# Fitting a minibinder to a tail fiber assembly protein

An arginine sits beside a proline in a loop of our target, a tail fiber assembly protein from Enterobacteriaceae. This loop, the neighbouring strands and a helical stretch make up the site, which a 94-residue minibinder covers with its second and third helices.

Target sequence: MHILTLGHNNPRGYKFEDGQLIAPTSEELEQIQKMDTTSAAELKKATLKSAADAEISWRQDAVDAEIATAEEAAALSEWKKYRALMIRIKTDAASYIDWPISLMVGN

Starting binder: SPREIIREIRDLIRFFRRFIRAAKGNPLGLLIAFEIIAKAFDFVISVILNADGYSPEEKRELADLFNELDRASDDLQRVTQDFLRRARRRSRRQ

Predicted structure:
Amino acid sequence: MHILTLGHNNPRGYKFEDGQLIAPTSEELEQIQKMDTTSAAELKKATLKSAADAEISWRQDAVDAEIATAEEAAALSEWKKYRALMIRIKTDAASYIDWPISLMVGN
Amino acid sequence: SPREIIREIRDLIRFFRRFIRAAKGNPLGLLIAFEIIAKAFDFVISVILNADGYSPEEKRELADLFNELDRASDDLQRVTQDFLRRARRRSRRQ
Repeated sequence: MHILTLGHNNPRGYKFEDGQLIAPTSEELEQIQKMDTTSAAELKKATLKSAADAEISWRQDAVDAEIATAEEAAALSEWKKYRALMIRIKTDAASYIDWPISLMVGN
Repeated sequence: SPREIIREIRDLIRFFRRFIRAAKGNPLGLLIAFEIIAKAFDFVISVILNADGYSPEEKRELADLFNELDRASDDLQRVTQDFLRRARRRSRRQ
């Protein structure tokens, strides 16, 4: 089905036609919610990956310069594992996503 | 008052368009923009559905503002899909 032939892409699906505010059909609302859920998951994935990239970047620099502490090197390994798990998440599924737990809460 | 509400909606739309520009290429900013646009639609829809005290001219202005918000939403969708398309390409190249 070509979504572009159904009209607007606003998040509530309402349309203004002939001076009347028209509510979306159940089919339209379902498609909007599916698209929004997928897009939100992809944006969350990109956000968490970007944060992980930042945590990895400076720790990798410290390791490469041979000035990393043991703690920094260990955290680097954990952040790399986290990023790898994050990259593997499939965001096009309709089902529950199990987001990996990061060091960010404690750090 | 109706005129104050109309001005608030107009100001909200202008703010949102600036926010999209600033959020371009930033996935957290885009996520926030989706939350903002959803709440903006809830507000504008509520105003239109409860517009008993609005003049015909003011109702026409509300309709125009709804269409402006709808266009801003289309812009957000386009910017977001462009970002995600580029992010998917970078993952395949790396």

Every structure and effect described here comes from computation, with nothing measured in a laboratory. Each mutant is made from, and compared with, the best binder so far, which we call the parent sequence.

## Helix 2 and the target loop

With Phe41Thr and Ala63Gly in place, the target is predicted to be engaged better than by the starting binder. On helix 2, Thr41 keeps the phenylalanine's contacts with target Asn10 and Pro11 and adds Arg12. On helix 3, Gly63 gives up most of the alanine's contact with target Phe16. A small polar side chain may suit this largely polar loop, but the two edits cannot be judged separately. Both are carried forward.

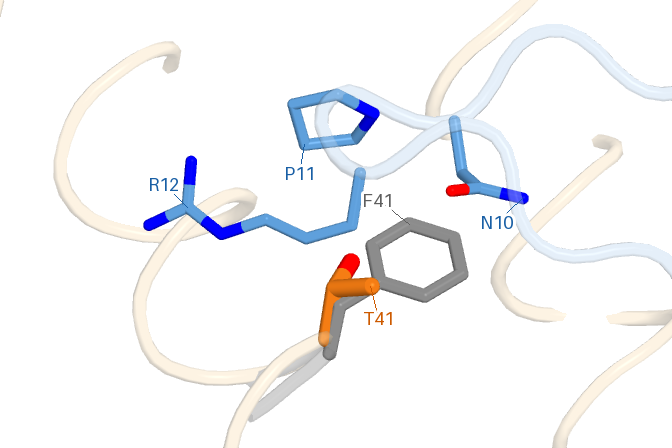
Phe41Thr beside target Asn10, Pro11 and Arg12, with the old side chain gray, the new one orange and target residues blue. Throughout, dashed lines are the polar contacts of just the one model drawn; only those that persist from model to model count as bonds in the text.

Ile37Asn appears inconsequential for predicted binding. The isoleucine rests against target Pro11, whereas the asparagine only grazes target Arg12 in a shifted pose. Binder Thr41 loses some loop contacts while binder Leu84 reaches target Leu43, so losses and gains may cancel. The parent sequence stays as it is.

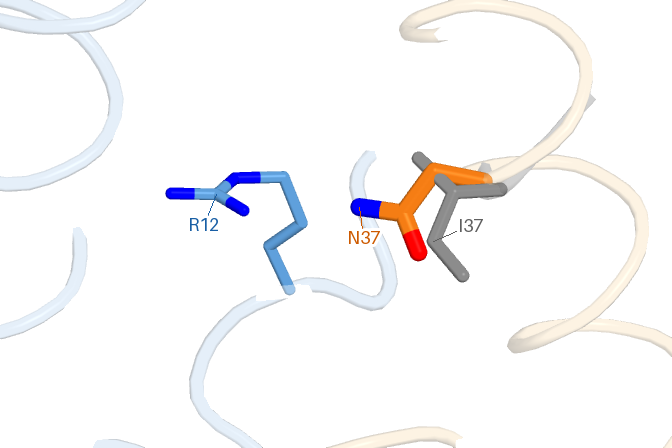
Ile37Asn near target Arg12, with the old binder laid onto the new pose.

## Between the target's loop and helix

Swap in Gln77Arg and the model gives a stronger binder. The glutamine on helix 3 hardly reaches the target. The longer, positively charged arginine hydrogen-bonds to the backbone of target Asn9, lies against Asn9 and Met35, and forms a salt bridge with Asp36. Gripping loop and helix at once probably explains the gain, and Arg77 joins the parent sequence.

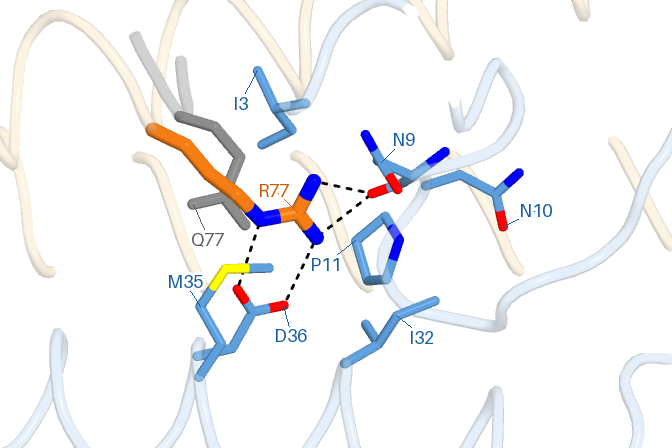
Gln77Arg among target residues including Asn9, Met35 and Asp36.

Next is Arg77Ile: predicted binding deteriorates sharply versus the parent sequence. Isoleucine touches target Arg12 but can supply neither the hydrogen bond to target Asn9 nor the salt bridge to Asp36. The pose shifts, and binder Ile37 and Thr41 lose loop contacts. This suggests that position 77 needs reach and polar chemistry, so the arginine stays.

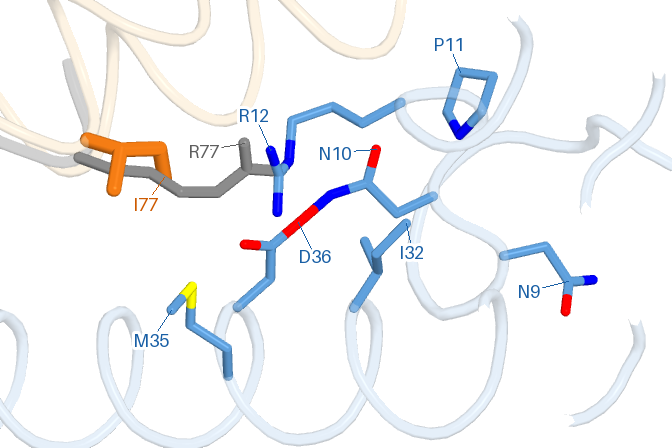
Arg77Ile with target Asn9, Arg12, Met35 and Asp36 among the residues drawn.

## Along the two binder helices

When introduced together, Ile37Asn, Ala38Leu and Arg93Gln improve predicted binding. Ala38 scarcely meets target Pro11 and Arg12, while Leu38 settles against both. Asn37 touches Pro11 as the isoleucine does, and binder position 93 has no steady contact in either form. Binder Asp70 also gains a hydrogen bond to target Asn9. Better filling by leucine is a plausible cause, though no mutant tests Ala38Leu alone. All three edits are carried forward.

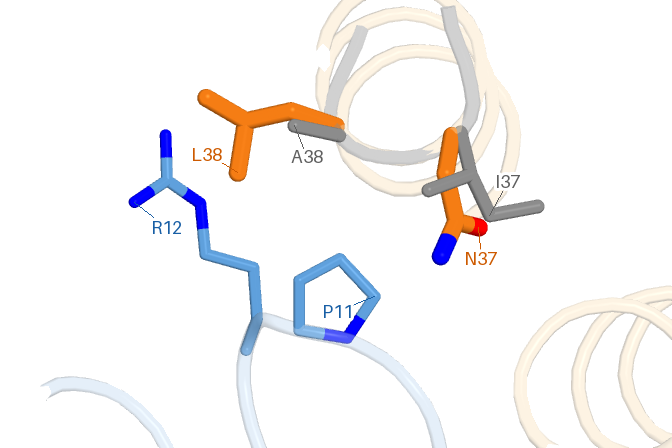
Ala38Leu and Ile37Asn beside target Pro11 and Arg12.

With Pro27Gln, Leu28Glu and Ile45Val in place, the modelled target is engaged far worse than by the parent sequence. Pro27 lies against target Leu43, Ala46 and Thr47, of which Gln27 keeps only Thr47. Glu28 loses the leucine's backbone hydrogen bond to that threonine. Val45 retains target Tyr14 and Leu21 but no longer reaches Arg12. Helix 2 seems to loosen at both ends, and the edits are dropped.

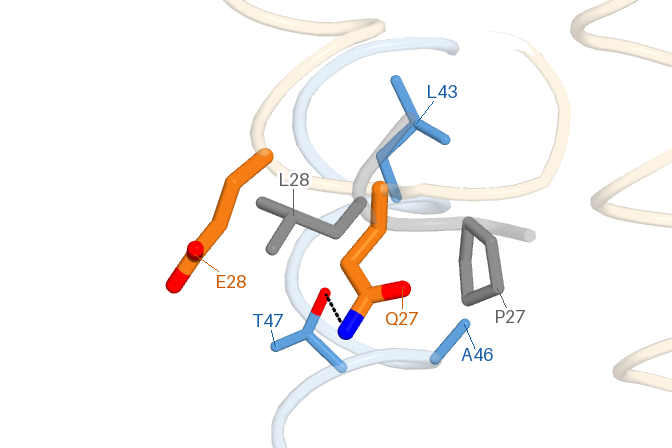
Pro27Gln and Leu28Glu beside target Leu43, Ala46 and Thr47.

The combination of Ile45Phe, Arg77Glu and Arg88Phe appears highly detrimental to predicted binding. Glu77 hydrogen-bonds to target Ser39 but replaces the salt bridge to Asp36 with a like charge. Phe88 trades a salt bridge with target Glu42 for contact with Lys45 and Ala46, and Phe45 exchanges target Arg12 for Pro11 as the pose shifts. Lost charge pairing is a likely contributor. None of the edits is kept.

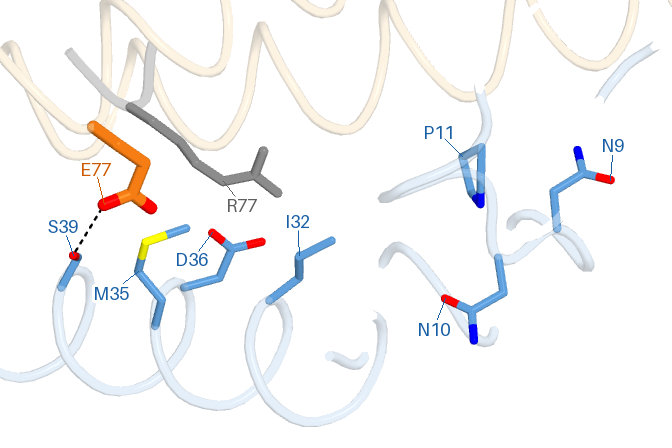
Arg77Glu among target residues including Asn9, Met35, Asp36 and Ser39.

Swap in Asp74Ser and the mutant is expected to bind much like the parent sequence. Both side chains lean on target Asn9, which suggests that this contact does not need a negative charge. A tie does not replace the parent sequence, so Asp74 remains.

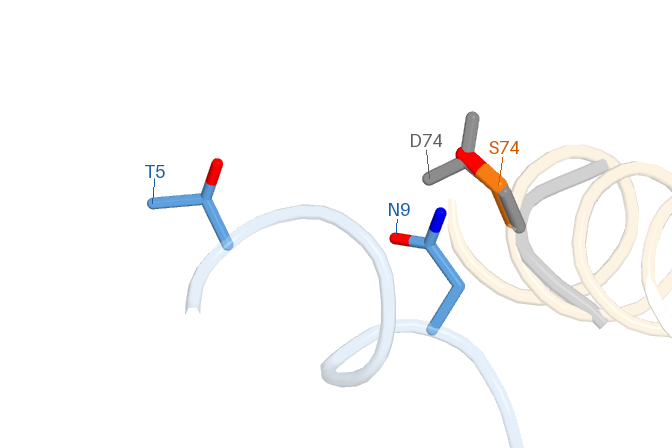
Asp74Ser near target Thr5 and Asn9.

## Aromatic rings against the target helix

Now take Phe34Ala: computed binding holds steady. The ring covers target Asp36, Ser39 and Leu43, while alanine makes no lasting contact. Binder Leu84 picks up target Ser39, but the contacts do not fully explain why so large a side chain is dispensable. Touching the target is evidently no proof of importance. The parent sequence keeps Phe34.

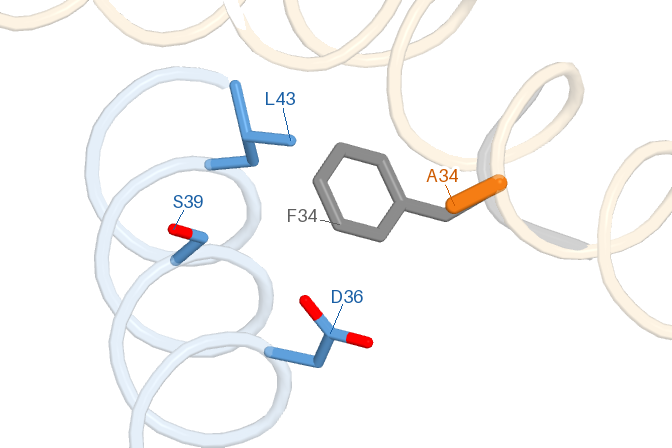
Phe34Ala beside target Asp36, Ser39 and Leu43.

When introduced into this binder, Phe83Tyr has no appreciable effect on predicted binding. Either ring sits against target Leu43 and Ala46, so the added hydroxyl seems tolerated without being useful. Nearby, packing against target Thr47 passes from binder Pro27 to Leu28. The edit is not adopted.

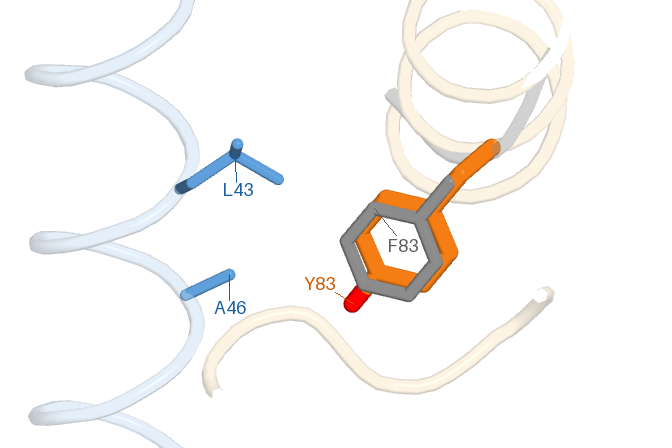
Phe83Tyr beside target Leu43 and Ala46.

## Hydrogen bonds along the loop

With Gly63Ile, Asp70His and Ser73Tyr in place, predicted engagement is far poorer than with the parent sequence. Asp70 hydrogen-bonds to the backbones and side chains of target Asn9 and Asn10, whereas His70 bonds to the backbone of target Tyr14. Tyr73, replacing a serine that only brushes the loop, reaches target Arg12 and Asp36, and Ile63 meets target Phe16. The combined bulk may be what displaces the binder into a new pose. All three edits are discarded.

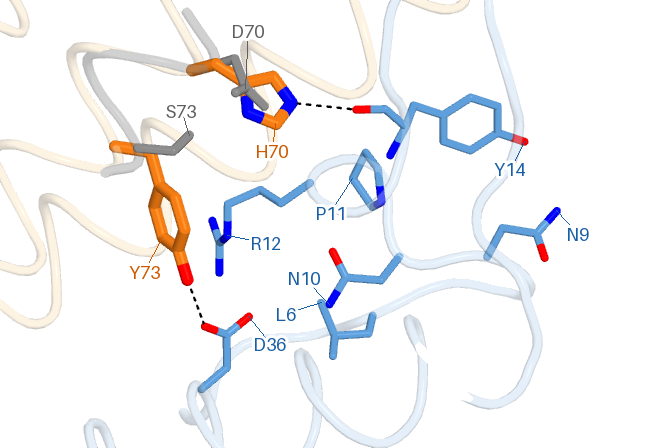
Asp70His and Ser73Tyr among target residues including Asn9, Asn10, Arg12, Tyr14 and Asp36.

Asp70Asn appears neutral for modelled binding. Like histidine, asparagine gives up the bonds to target Asn9 and Asn10 for one to the Tyr14 backbone. The pose shifts, bringing binder Asp42 and Ile45 onto target Pro11, which may compensate. Losing the aspartate's network is therefore unlikely to explain the previous mutant by itself. Asp70 stays.

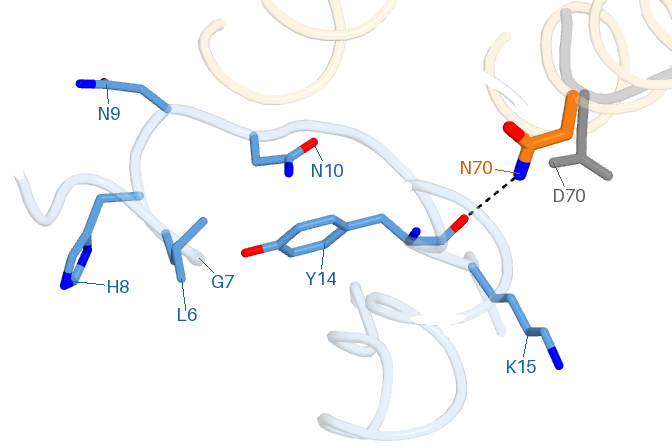
Asp70Asn along the target loop, including Asn9, Asn10 and Tyr14.

Swap in Leu38Arg and Arg77His and the prediction is a weaker binder. Arg38 keeps the leucine's contacts with target Pro11 and Arg12 and forms a salt bridge with Asp36. His77 merely rests on target Asn9, without the arginine's hydrogen bond or its hold on Met35 and Asp36. Pairing with Asp36 from another position apparently does not suffice here, and neither edit is kept.

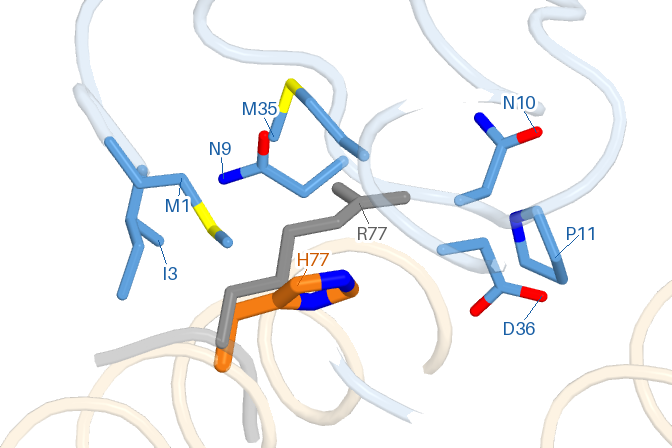
Arg77His among target residues including Asn9, Met35 and Asp36.

## Packing across strands, loop and helix

Consider Leu30Ala, Phe66Leu and Phe83Ile: predicted binding falls steeply. Phe66 spans target Tyr14, Lys15, Phe16 and Leu21, but Leu66 reaches only the first two. Ile83 loses target Ala46 and nearly loses Leu43, which Ala30 still touches. The pose shifts, plausibly because both hydrophobic patches are thinned at once. No single edit can be blamed, and all are set aside.

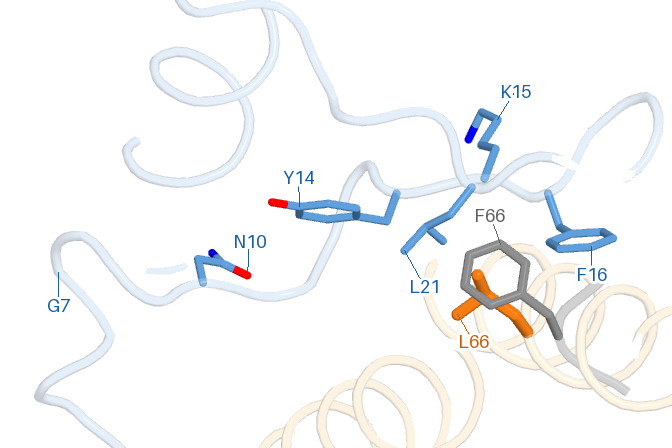
Phe66Leu among target residues including Tyr14, Lys15, Phe16 and Leu21.

When introduced together, Leu30Tyr and Arg77Leu impair predicted binding. Tyr30 preserves the contact with target Leu43. Leu77 touches target Arg12 and Met35 in a shifted pose, but lacks the arginine's polar links to Asn9 and Asp36. The decline fits the other replacements of Arg77, although the tyrosine may also play a part. The parent sequence is unchanged.

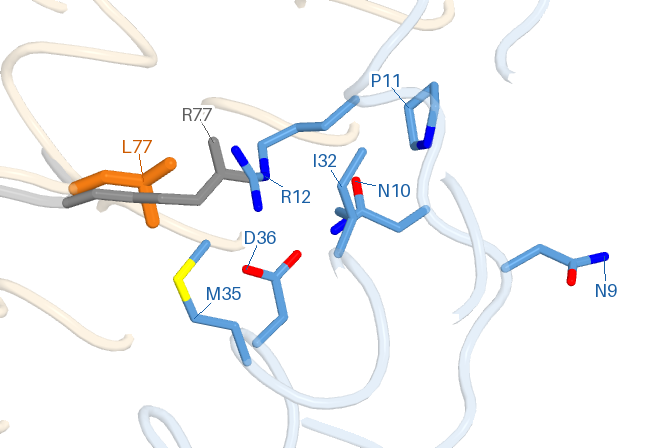
Arg77Leu with target Asn9, Arg12, Met35 and Asp36 among the residues drawn.

With Phe34Glu in place, the target is predicted to be engaged much less well. The ring's packing disappears, a negative charge arrives beside target Asp36, and binder Thr41 and Asp70 lose some loop contacts. Because alanine is tolerated here, the missing ring is an unlikely cause, and repulsion between the carboxylates is the better inference. Phe34 is retained.

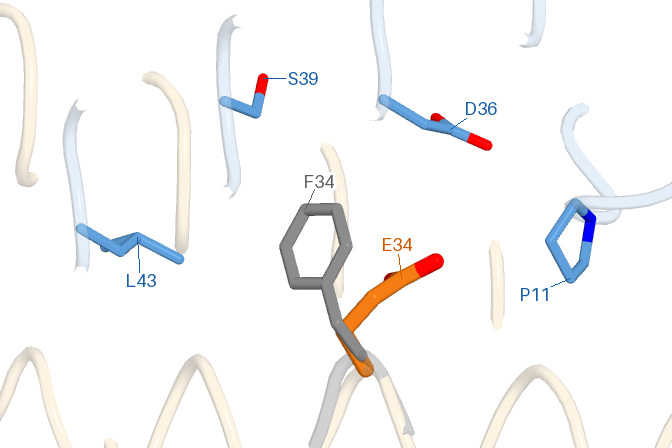
Phe34Glu near target Pro11, Asp36, Ser39 and Leu43.

The set Leu30Ile, Asn37Leu and Leu49Tyr appears detrimental to computed binding. Each position keeps its target partner: Leu43, Pro11 and Leu21, respectively. The losses fall elsewhere, as binder Pro27, Leu31 and Phe34 let go of target Thr47, Lys44 and Asp36. The contacts do not reveal which edit is responsible, and none goes forward.

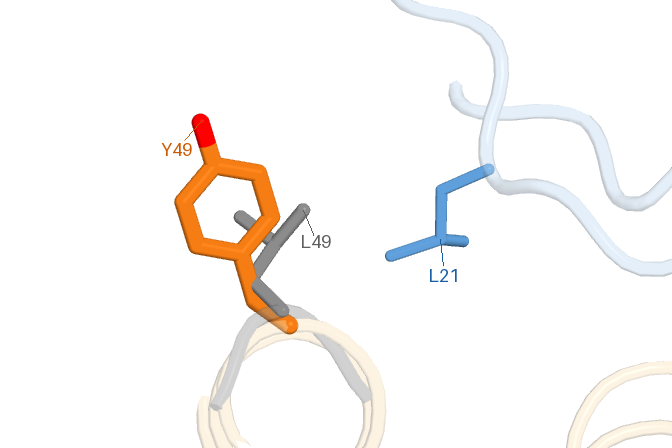
Leu49Tyr beside target Leu21.

Swap in Leu38Phe and the binder ends up weaker in the model. The ring keeps target Pro11 and reaches Leu6 but leaves Arg12, while binder Asp70 loses its hold on target Asn9. Phenylalanine may fit the loop less neatly than leucine, which remains in the parent sequence.

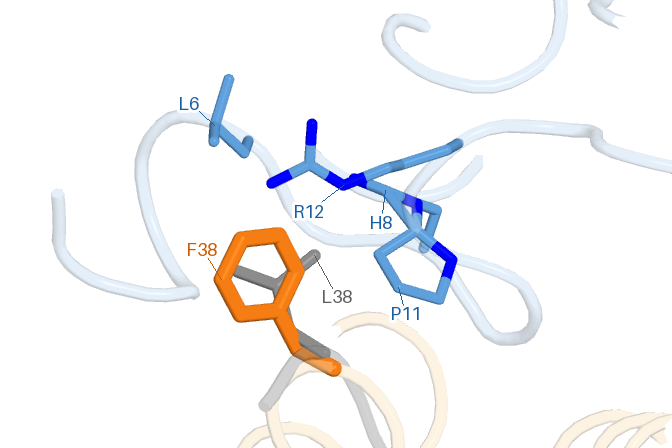
Leu38Phe near target Leu6, His8, Pro11 and Arg12.

Turn to Leu84Ile: predicted binding holds level with the parent sequence. Isoleucine keeps the leucine's contact with target Glu42 and adds Ser39 without evident benefit. The position seems to accept either branching pattern, and Leu84 stays.

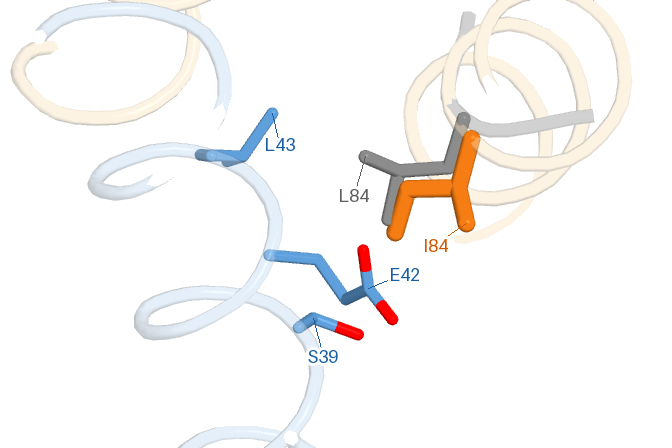
Leu84Ile beside target Ser39, Glu42 and Leu43.

## The whole interface

The best design carries Ile37Asn, Ala38Leu, Phe41Thr, Ala63Gly, Gln77Arg and Arg93Gln. It is predicted to bind far better than the starting binder, and its interface is modelled with confidence.

Final binder: SPREIIREIRDLIRFFRRFIRAAKGNPLGLLIAFEINLKATDFVISVILNADGYSPEEKRELGDLFNELDRASDDLRRVTQDFLRRARRRSRQQ

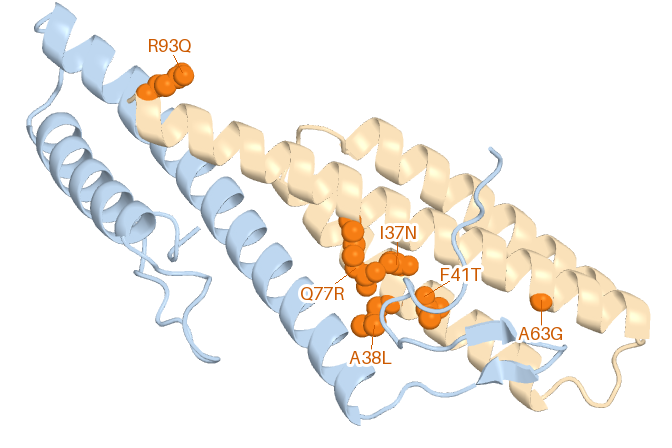
The final complex, with the target pale blue, the binder pale orange and side chains that differ from the start as orange spheres.

Most clearly, the predictions favor arginine at binder position 77, where it links the backbone of target Asn9 to Met35 and Asp36. Against target Pro11 and Arg12, they favor leucine over phenylalanine at binder position 38, with threonine at 41, although the threonine is only tested alongside another edit. Binder Asp42 and Arg88 supply opposite charges to target Arg12 and Glu42.

On either side, the favored design keeps substantial hydrophobic packing. Binder Ile45 and Phe66 cover the patch around target Tyr14, Phe16 and Leu21, while binder Pro27, Leu30, Leu31 and Phe83 surround target Leu43. Support for these patches comes from contacts and combined edits, so individual contributions remain uncertain. Taken singly, alanine at binder position 34, asparagine at 70, serine at 74, tyrosine at 83 and isoleucine at 84 are tolerated. The predictions argue against replacing Arg77, trimming both hydrophobic patches together, enlarging binder positions 63, 70 and 73 all at once, or placing a negative charge beside target Asp36.